The target is the bacterial sulfur reduction protein DsrE.

Target sequence: MSKKVVIHIFHGDESSLATGSHVSERIRQVKEQHGVALEVYVFGSAEKALADPANAYYRDTLVSLAKSGVPIHVCRDIAEKMGKAEEFTNLGFTLEYARDAFVRYALEGATVISF

Starting binder: QEPSKIITLHLLAKSKEQPMRFAEFAVLQIIKSGKNNIQIHIPYIGEDSPLYEKKAKTSSSSPLVESSGGIINAYFPPDEKKFEKNIKKFFKKH

In silico complex, binder last:
């Protein structure tokens, strides 16, 4: 029985994007050692900022995480309102409504850490 | 039985590079603590953040903890030698 850790990236400033994405990769590197499962949820202004080309470095970190098998979920409503749903899906992200994600995290007993 | 608290950790930073190790260590401590729903903010102590300059000065030797209405804001000084001890001590108390 492994604990689930959810890195929730919510704020759209560069510091939040940088530290949230960096920490997610560092946890991926040690998750088996610590007996944790990792998921990332991108929401709020962070999701909007993720579509900005100026933040491509941080987005690419999340794309690499998705390719490695870490679930990277983004808010479906925000993605659709921005017209980015197909782009995010093509990057390997899963679109999920925030209500569904956070209810699921609560039912899983996950540790949610927000940036 | 006390209600869950909303905790925000403010990792005060003097440079863009400084907070990465702080954030990584803080996340590992949160996981070990079993606490949930914790926010991490990394405010930049610069000319554009006069409020955080005051918080940094007040928290220079130990974390400043402000608690009200089930909300805890803890401000950690940008001291690499003390950070790990300070975050561990915070979670023993809170």
């Amino acid at each position: 029985m492994s604990k689930k850790v959810v890195i929730h990236i919510f704020h759209g400033d560069e510091s939040s994007l940088a530290t949230g994405s960096h920490v997610s990769e560092r946890i991926r590197q040690v998750k088996e050692q610590h007996g944790v499962a990792l998921e990332v949820y991108v929401f709020g202004s962070a999701e909007k900022a993720l579509a900005d080309p100026a933040n491509a470095y941080y987005r690419d970190t999340l794309v690499s995480l998705a390719k490695s098998g870490v679930p990277i979920h983004v808010c479906r409503d925000i993605a659709e309102k921005m017209g980015k749903a197909e782009e995010f899906t093509n990057l390997g992200f899963t679109l999920e409504y925030a209500r569904d994600a956070f209810v699921r995290y609560a039912l899983e007993g996950a540790t949610v850490i927000s940036f | 039985q006390e209600p869950s608290k909303i905790i925000t950790l403010h990792l005060l930073a003097k440079s863009k590079e400084q907070p990465m190790r702080f954030a990584e260590f803080a996340v590992l401590q949160i996981i070990k603590s079993g606490k949930n729903n914790i926010q991490i903010h990394i405010p930049y102590i610069g000319e554009d953040s006069p409020l955080y300059e005051k918080k940094a000065k007040t928290s220079s030797s130990s974390p400043l903890v402000e608690s009200s209405g089930g909300i805890i804001n803890a401000y950690f000084p940008p001291d690499e030698k003390k950070f790990e001890k300070n975050i561990k001590k915070f979670f023993k108390k809170h």

All structures and changes in binding described here come from a computational model, and none has been measured.

The first step is E24Q, in the binder's first helix, where Glu24 lies against the target's Arg26 and forms a salt bridge with it. The predicted effect is strongly negative, and the model finds no reliable placement for the binder. Glutamine is nearly the same shape but uncharged, so the lost charge pairing is the likely cause.

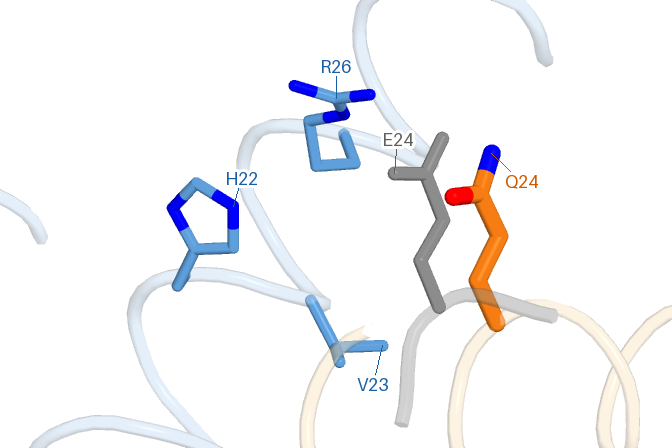
E24Q beside the target's His22, Val23 and Arg26, with the old side chain gray, the new one orange and target residues blue. Here and below, any dashes link polar atoms that lie close in one sampled model; the text follows the consensus of the predictions, so the two can differ.

Next comes P19H, in the same helix, where Pro19 only grazes the target's Thr19. By the model, this variant is more likely to bind, and it becomes the incumbent. His19 makes no closer contact, but the binder shifts. Its Lys16 reaches the target's Ser15, Glu24 hydrogen-bonds to the target's His22, and Ile31 meets the target's Ile27, while binder residues 36 and 37 give up hydrogen bonds to the target backbone. Removing a proline may let the helix settle differently.

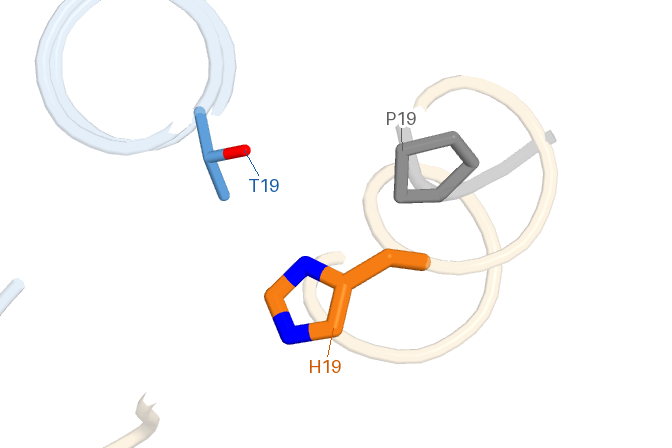
P19H next to the target's Thr19.

V27F changes a helix residue nestled among the target's Val23, Ile27 and Ile113. The predicted effect is sharply negative, with no convincing complex. This patch is hydrophobic, but it probably has too little room for an aromatic ring.

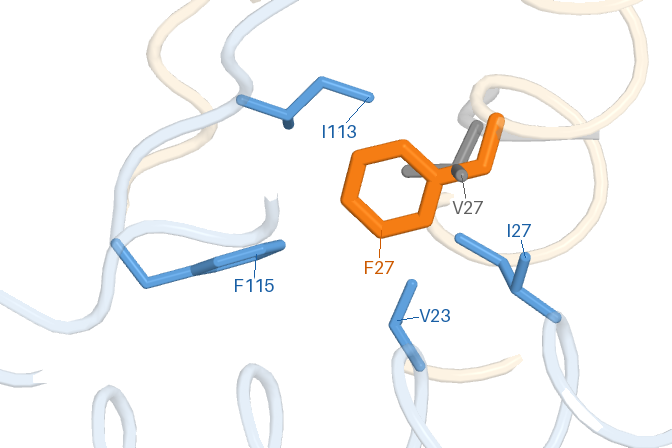
V27F with the target's Val23, Ile27, Ile113 and Phe115.

The fourth step is K16Y+I31M+I42Y. On the helix, Lys16 pairs with the target's Glu14 and touches its Ser15, while Ile31 rests on the target's Ile27 and His34. Ile42, in a loop, covers the target's Ile113 and Phe115 and bonds backbone to backbone with its Ser114. The model makes this variant much less likely to bind. In a shifted pose, Tyr16 lies by the target's Ser15 and Ala18, Met31 by its Val5 and Val36, and Tyr42 by its His11 and Asp13. Losing the hold at position 42 could be costly, but the swaps cannot be separated.

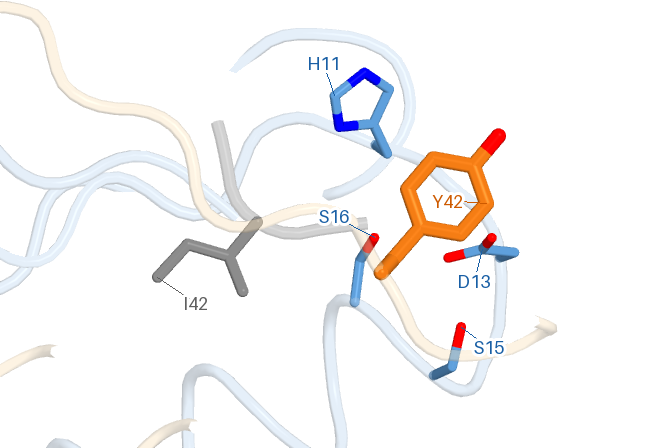
I42Y near the target's His11, Asp13, Ser15 and Ser16, with the old binder superposed on the new pose.

A23R replaces a small helix residue in light contact with the target's Thr19, Val23 and Phe115. Here the predicted effect is heavily negative. Arg23 hydrogen-bonds to the target's Ser15 and Ser16 and leans on its Thr19 and Phe115, but the binder's Val27 loses the target's Ile27, and its Lys32 loses the target's His34. A long, charged side chain here probably keeps the helix from seating properly.

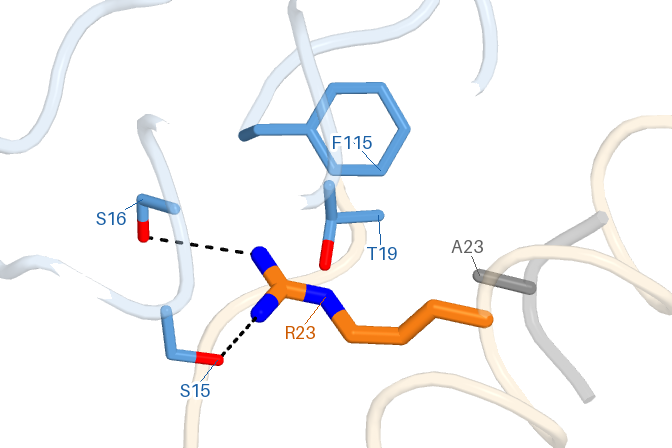
A23R among the target's Ser15, Ser16, Thr19 and Phe115.

With I38R we move to the binder's second strand, where Ile38 lies on the target's Thr111 and pairs its backbone with the target's Val112. The predicted effect is positive, and the swap joins P19H in the incumbent. Arg38 makes the same contacts as isoleucine did, so they do not explain the gain.

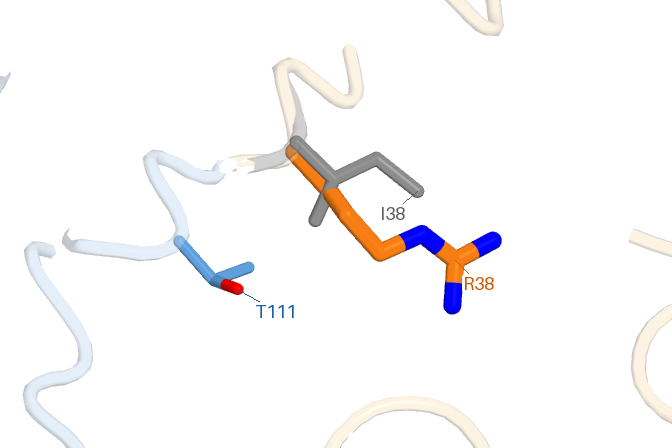
I38R beside the target's Thr111.

Then comes V27T+L28R+R38K. Val27 sits on the target's Val23, Ile27 and Ile113, Leu28 brushes its Val30, and Arg38 lies along its Thr111 and Val112. This combination is less likely to bind, by the model. Thr27 no longer reaches the target's Ile113, Arg28 finds no lasting partner, and Lys38 keeps the arginine's contacts. The binder's His41 picks up the target's Phe10 and His11. A hydroxyl in the hydrophobic patch is a plausible culprit, though it is not tested alone.

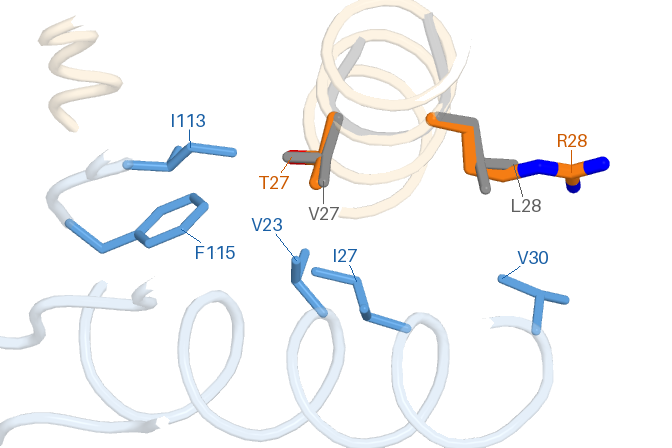
V27T+L28R with the target's Val23, Ile27, Val30, Ile113 and Phe115.

E24Y returns to the glutamate, which now engages both His22 and Arg26 of the target. The predicted effect is large and negative, and the model cannot dock the variant with any confidence. Tyrosine adds bulk and, like glutamine, has no negative charge to offer the arginine.

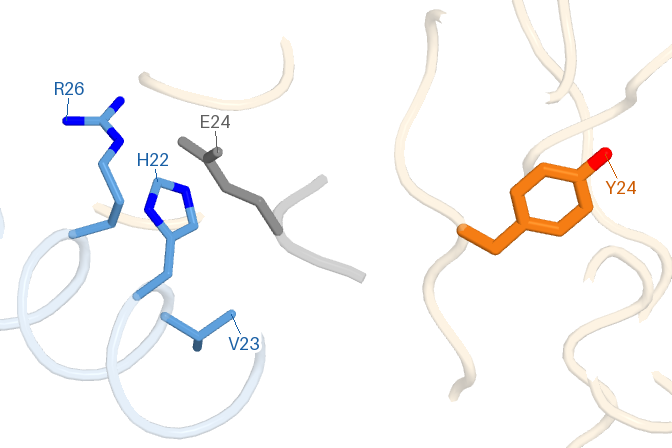
E24Y near the target's His22, Val23 and Arg26, with the variant superposed on the earlier design's pose.

N36S+R38L+I40V works along the second strand and the loop before it. Asn36 touches the target's Lys3, Arg38 lies along its Thr111 and Val112, and Ile40 makes backbone hydrogen bonds with its Val112 and Ser114. The predicted effect is about neutral, so the incumbent stays. Ser36 has only glancing contacts, Leu38 and Val40 preserve the strand pairing, and Val40 touches the target's Ile113. Pairing through the backbone probably leaves some freedom in these side chains.

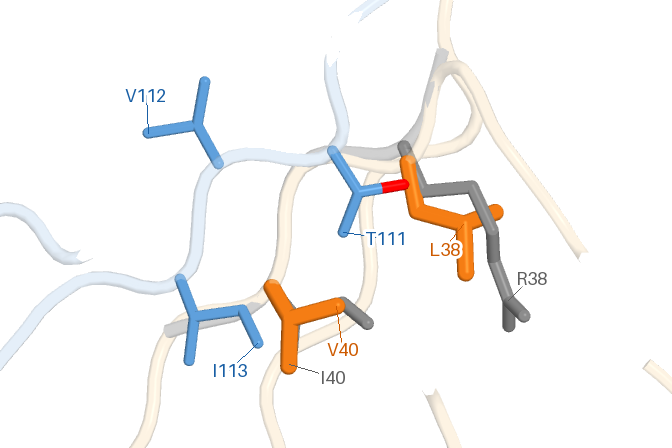
R38L+I40V along the target's Thr111, Val112 and Ile113.

The tenth step is E24M+N37L+R38G. Glu24 holds the target's His22 and Arg26, the loop residue Asn37 touches and backbone-bonds to its Gly109, and Arg38 lies along its Thr111 and Val112. Binding becomes far less likely in the model. Met24 lies against the target's His22, Val23 and Arg26, without the salt bridge or hydrogen bond. Leu37 trades the target's Gly109 for a backbone bond to its Thr111, and Gly38 keeps only the backbone pairing. The missing acid fits the earlier results, although glycine may also loosen the strand.

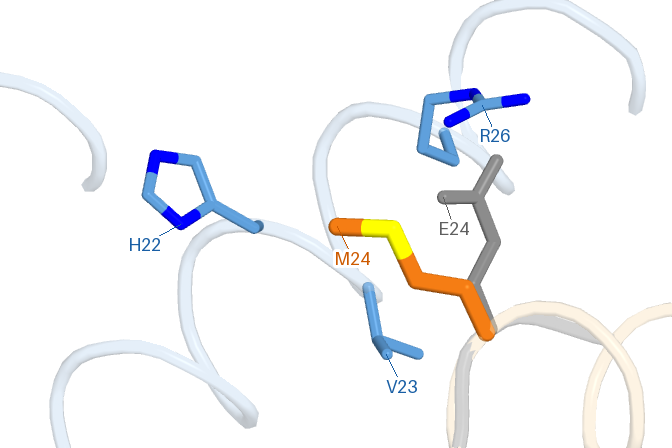
E24M with the target's His22, Val23 and Arg26.

In M20Y+N36R+I42Y, the helix residue Met20 starts out against the target's Thr19 and His22, Asn36 against its Lys3, and Ile42 against its Ile113, Ser114 and Phe115. The predicted effect is severely negative, and no dependable pose emerges. The tyrosines may crowd the interface, and the arginine may be repelled by the target's Lys3. I42Y has now appeared in two large losses, but never by itself.

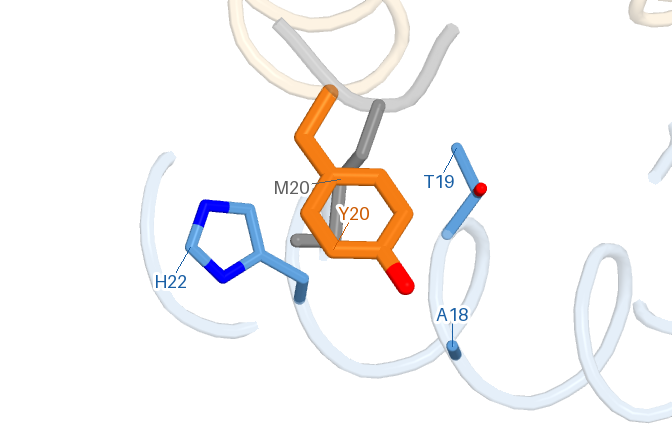
M20Y beside the target's Ala18, Thr19 and His22.

I30L alters a helix residue that rests on the target's Ile113. The model finds the variant about as likely to bind as the incumbent, which is retained. Leu30 keeps the contact, and the binder's Ile40 now shares it. Backbone bonding to the target's Thr111 passes from the binder's Lys35 to its Asn37 and Arg38. Either aliphatic shape seems to serve here.

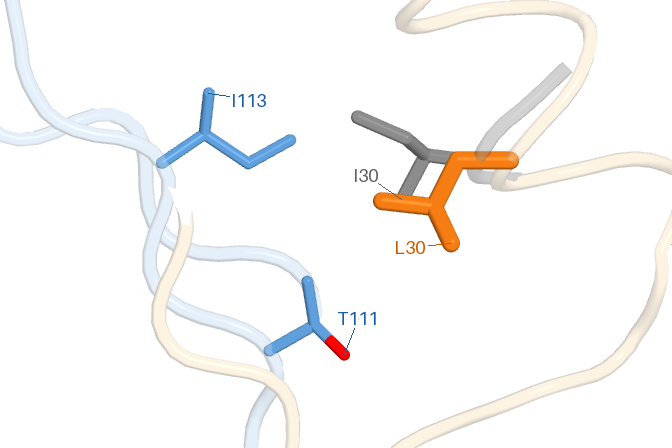
I30L with the target's Thr111 and Ile113.

N36S now appears alone, replacing the asparagine that touches the target's Lys3. The predicted effect is negligible, and the swap is not kept. Ser36 merely skims the target's Lys3, Gly109 and Thr111, suggesting that the asparagine contributes little. It also suggests that R38L+I40V, which accompanied this swap earlier, is roughly neutral as a pair.

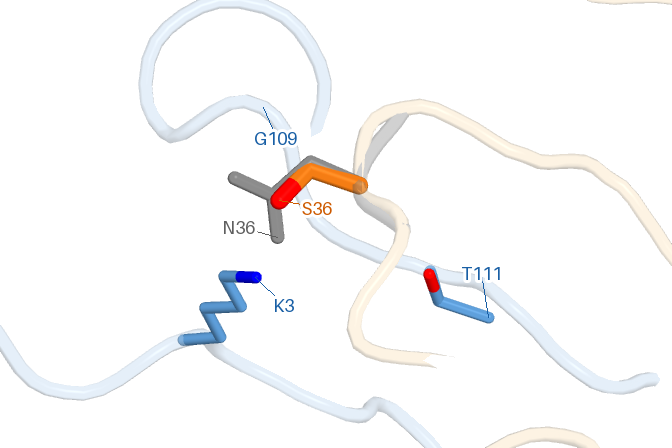
N36S near the target's Lys3, Gly109 and Thr111.

H41F changes a second-strand residue that lies against the target's Ser114. By the model, the binder is much less likely to bind, and its position on the target becomes uncertain. Histidine's smaller, polar ring may suit this spot better, but the contacts do not account for so large a loss.

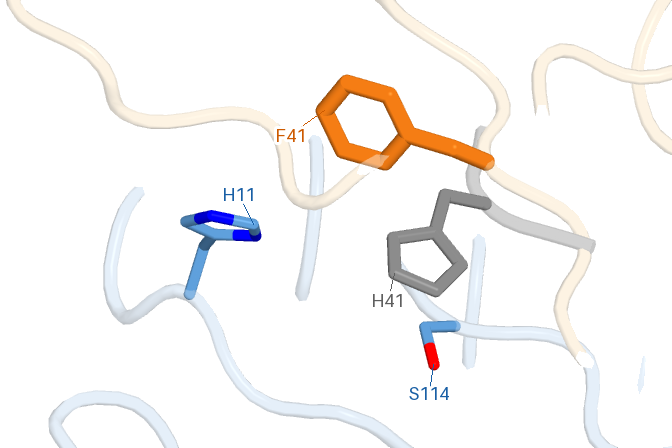
H41F with the target's His11 and Ser114.

Next is E24D+L28M+S49D. Glu24 engages the target's His22 and Arg26, Leu28 lightly touches its Val30, and Ser49, in a loop, has no regular contact. The predicted effect is positive, and all three swaps pass into the incumbent. Asp24 keeps the salt bridge and hydrogen bond and sits against the target's His22. Met28 reaches the target's Arg26 and Ile27, while Asp49 stays off the interface. The binder's Ile31 gains the target's Val5, and its Lys16 leaves the target's Ser15. Fuller helix packing with the charge preserved is a reasonable explanation, though no single swap can claim the credit.

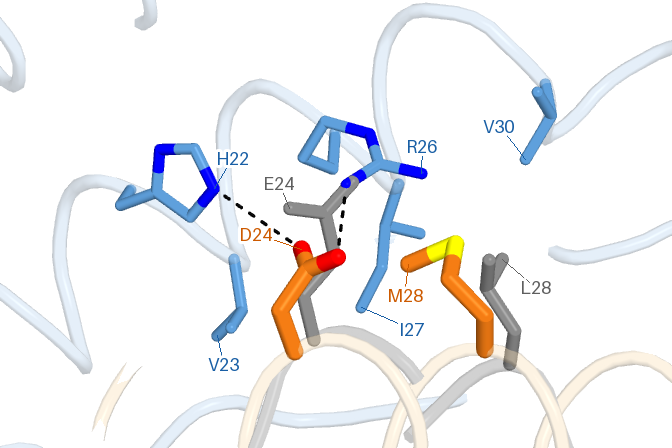
E24D+L28M with the target's His22, Val23, Arg26, Ile27 and Val30.

I31Q changes the helix residue that now contacts the target's Val5, Ile27 and His34. The predicted effect is markedly negative, a large loss. Gln31 hydrogen-bonds to the target's His34 but abandons the two aliphatic partners, and the pose shifts. The binder's Lys16 and His19 gain contacts around the target's Ser15, while Met20, Asp24 and Val27 each lose some packing. A polar amide apparently cannot replace the hydrophobic contact that steadies this end of the helix.

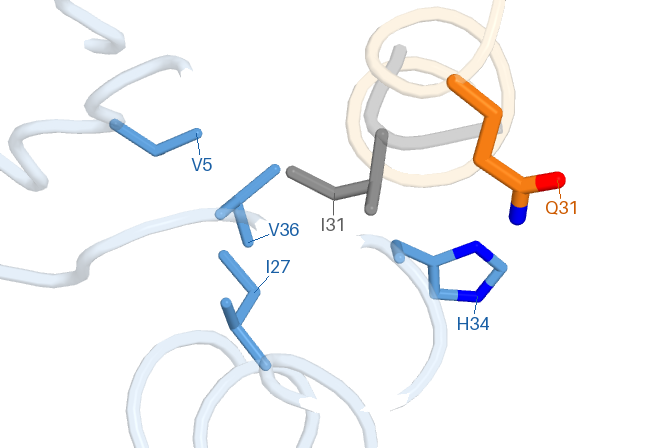
I31Q among the target's Val5, Ile27, His34 and Val36.

Q1T+G34Y+K35L involves loop residues at the fringe of the interface. Gln1 grazes the target's Ala106, Glu108 and Gly109, Gly34 its Lys3, and Lys35 its Thr111. The variant is less likely to bind, according to the model. Thr1 and Tyr34 make no persistent contact, Leu35 remains marginal, and the binder's Lys16 regains the target's Ser15. These changes explain little, although the loop may need glycine's flexibility to turn.

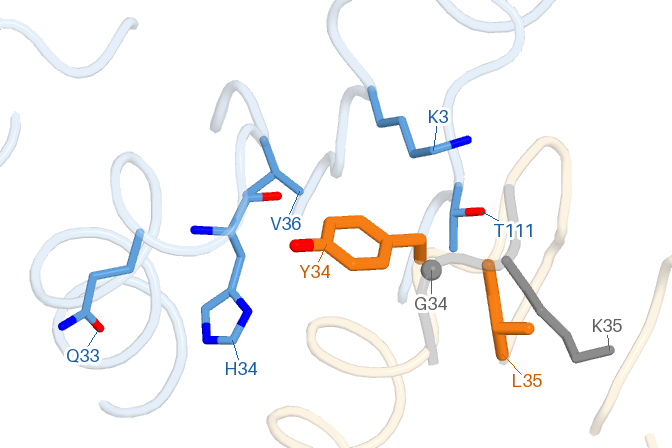
G34Y+K35L near the target's Lys3, Gln33, His34, Val36 and Thr111.

N37R replaces the loop asparagine that touches the target's Gly109 and uses its backbone to hydrogen-bond with the target's Gly109 and Thr111. The predicted effect is negative. Arg37 still touches that glycine and bonds to the backbone of the target's Ala106, but both earlier hydrogen bonds are gone. The binder's Met20 also loses the target's Ala18, while its Lys16 gains the target's Ser15. The arginine's new reach probably does not make up for a looser entry into the strand.

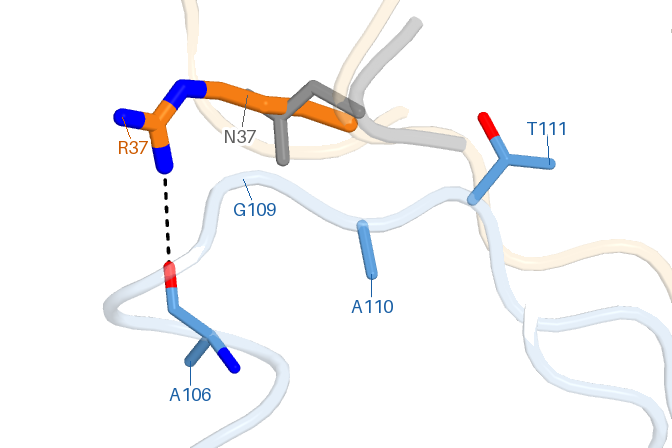
N37R with the target's Ala106, Gly109, Ala110 and Thr111.

The best design overall is therefore P19H+E24D+L28M+I38R+S49D. It has a confidently modelled interface and is predicted to be far more likely to bind than the starting binder.

Final binder: QEPSKIITLHLLAKSKEQHMRFADFAVMQIIKSGKNNRQIHIPYIGEDDPLYEKKAKTSSSSPLVESSGGIINAYFPPDEKKFEKNIKKFFKKH

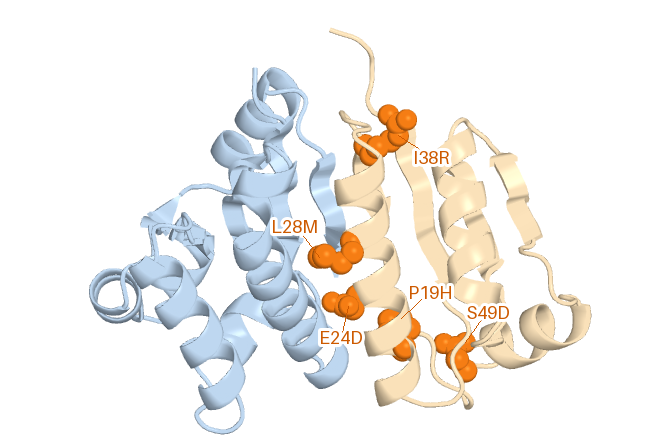
The final complex, with the target pale blue, the binder pale orange and the side chains that differ from the start as orange spheres.

For this target, the predictions favor a helix laid over a hydrophobic patch, with an acid at its edge and a strand paired alongside. Binder position 24 should carry aspartate or glutamate to meet the target's Arg26 and His22. Compact aliphatic side chains suit positions 27, 30 and 31, over the target's Val5, Val23, Ile27 and Ile113: valine at 27, isoleucine or leucine at 30, and isoleucine at 31. Position 23 is best left small. Methionines at 20 and 28 extend the packing, and histidine is preferred to proline at 19.

On the strand side, the predictions favor preserving backbone hydrogen bonds from binder positions 37, 38, 40 and 42 to the target between Gly109 and Ser114. Asn37 and His41 are worth keeping, as is Ile42 over the target's Ile113 and Phe115. Arginine improves on isoleucine at 38, though its charge does not appear essential, and position 36 accepts serine.

The changes to avoid, by the model, are removing the charge at 24, adding bulk at 23 or 27, making 31 polar, and putting phenylalanine at 41. New hydrogen bonds at 23, 31 and 37 all come with worse predictions, so an added polar contact is unlikely to repay the loss of existing packing or backbone pairing.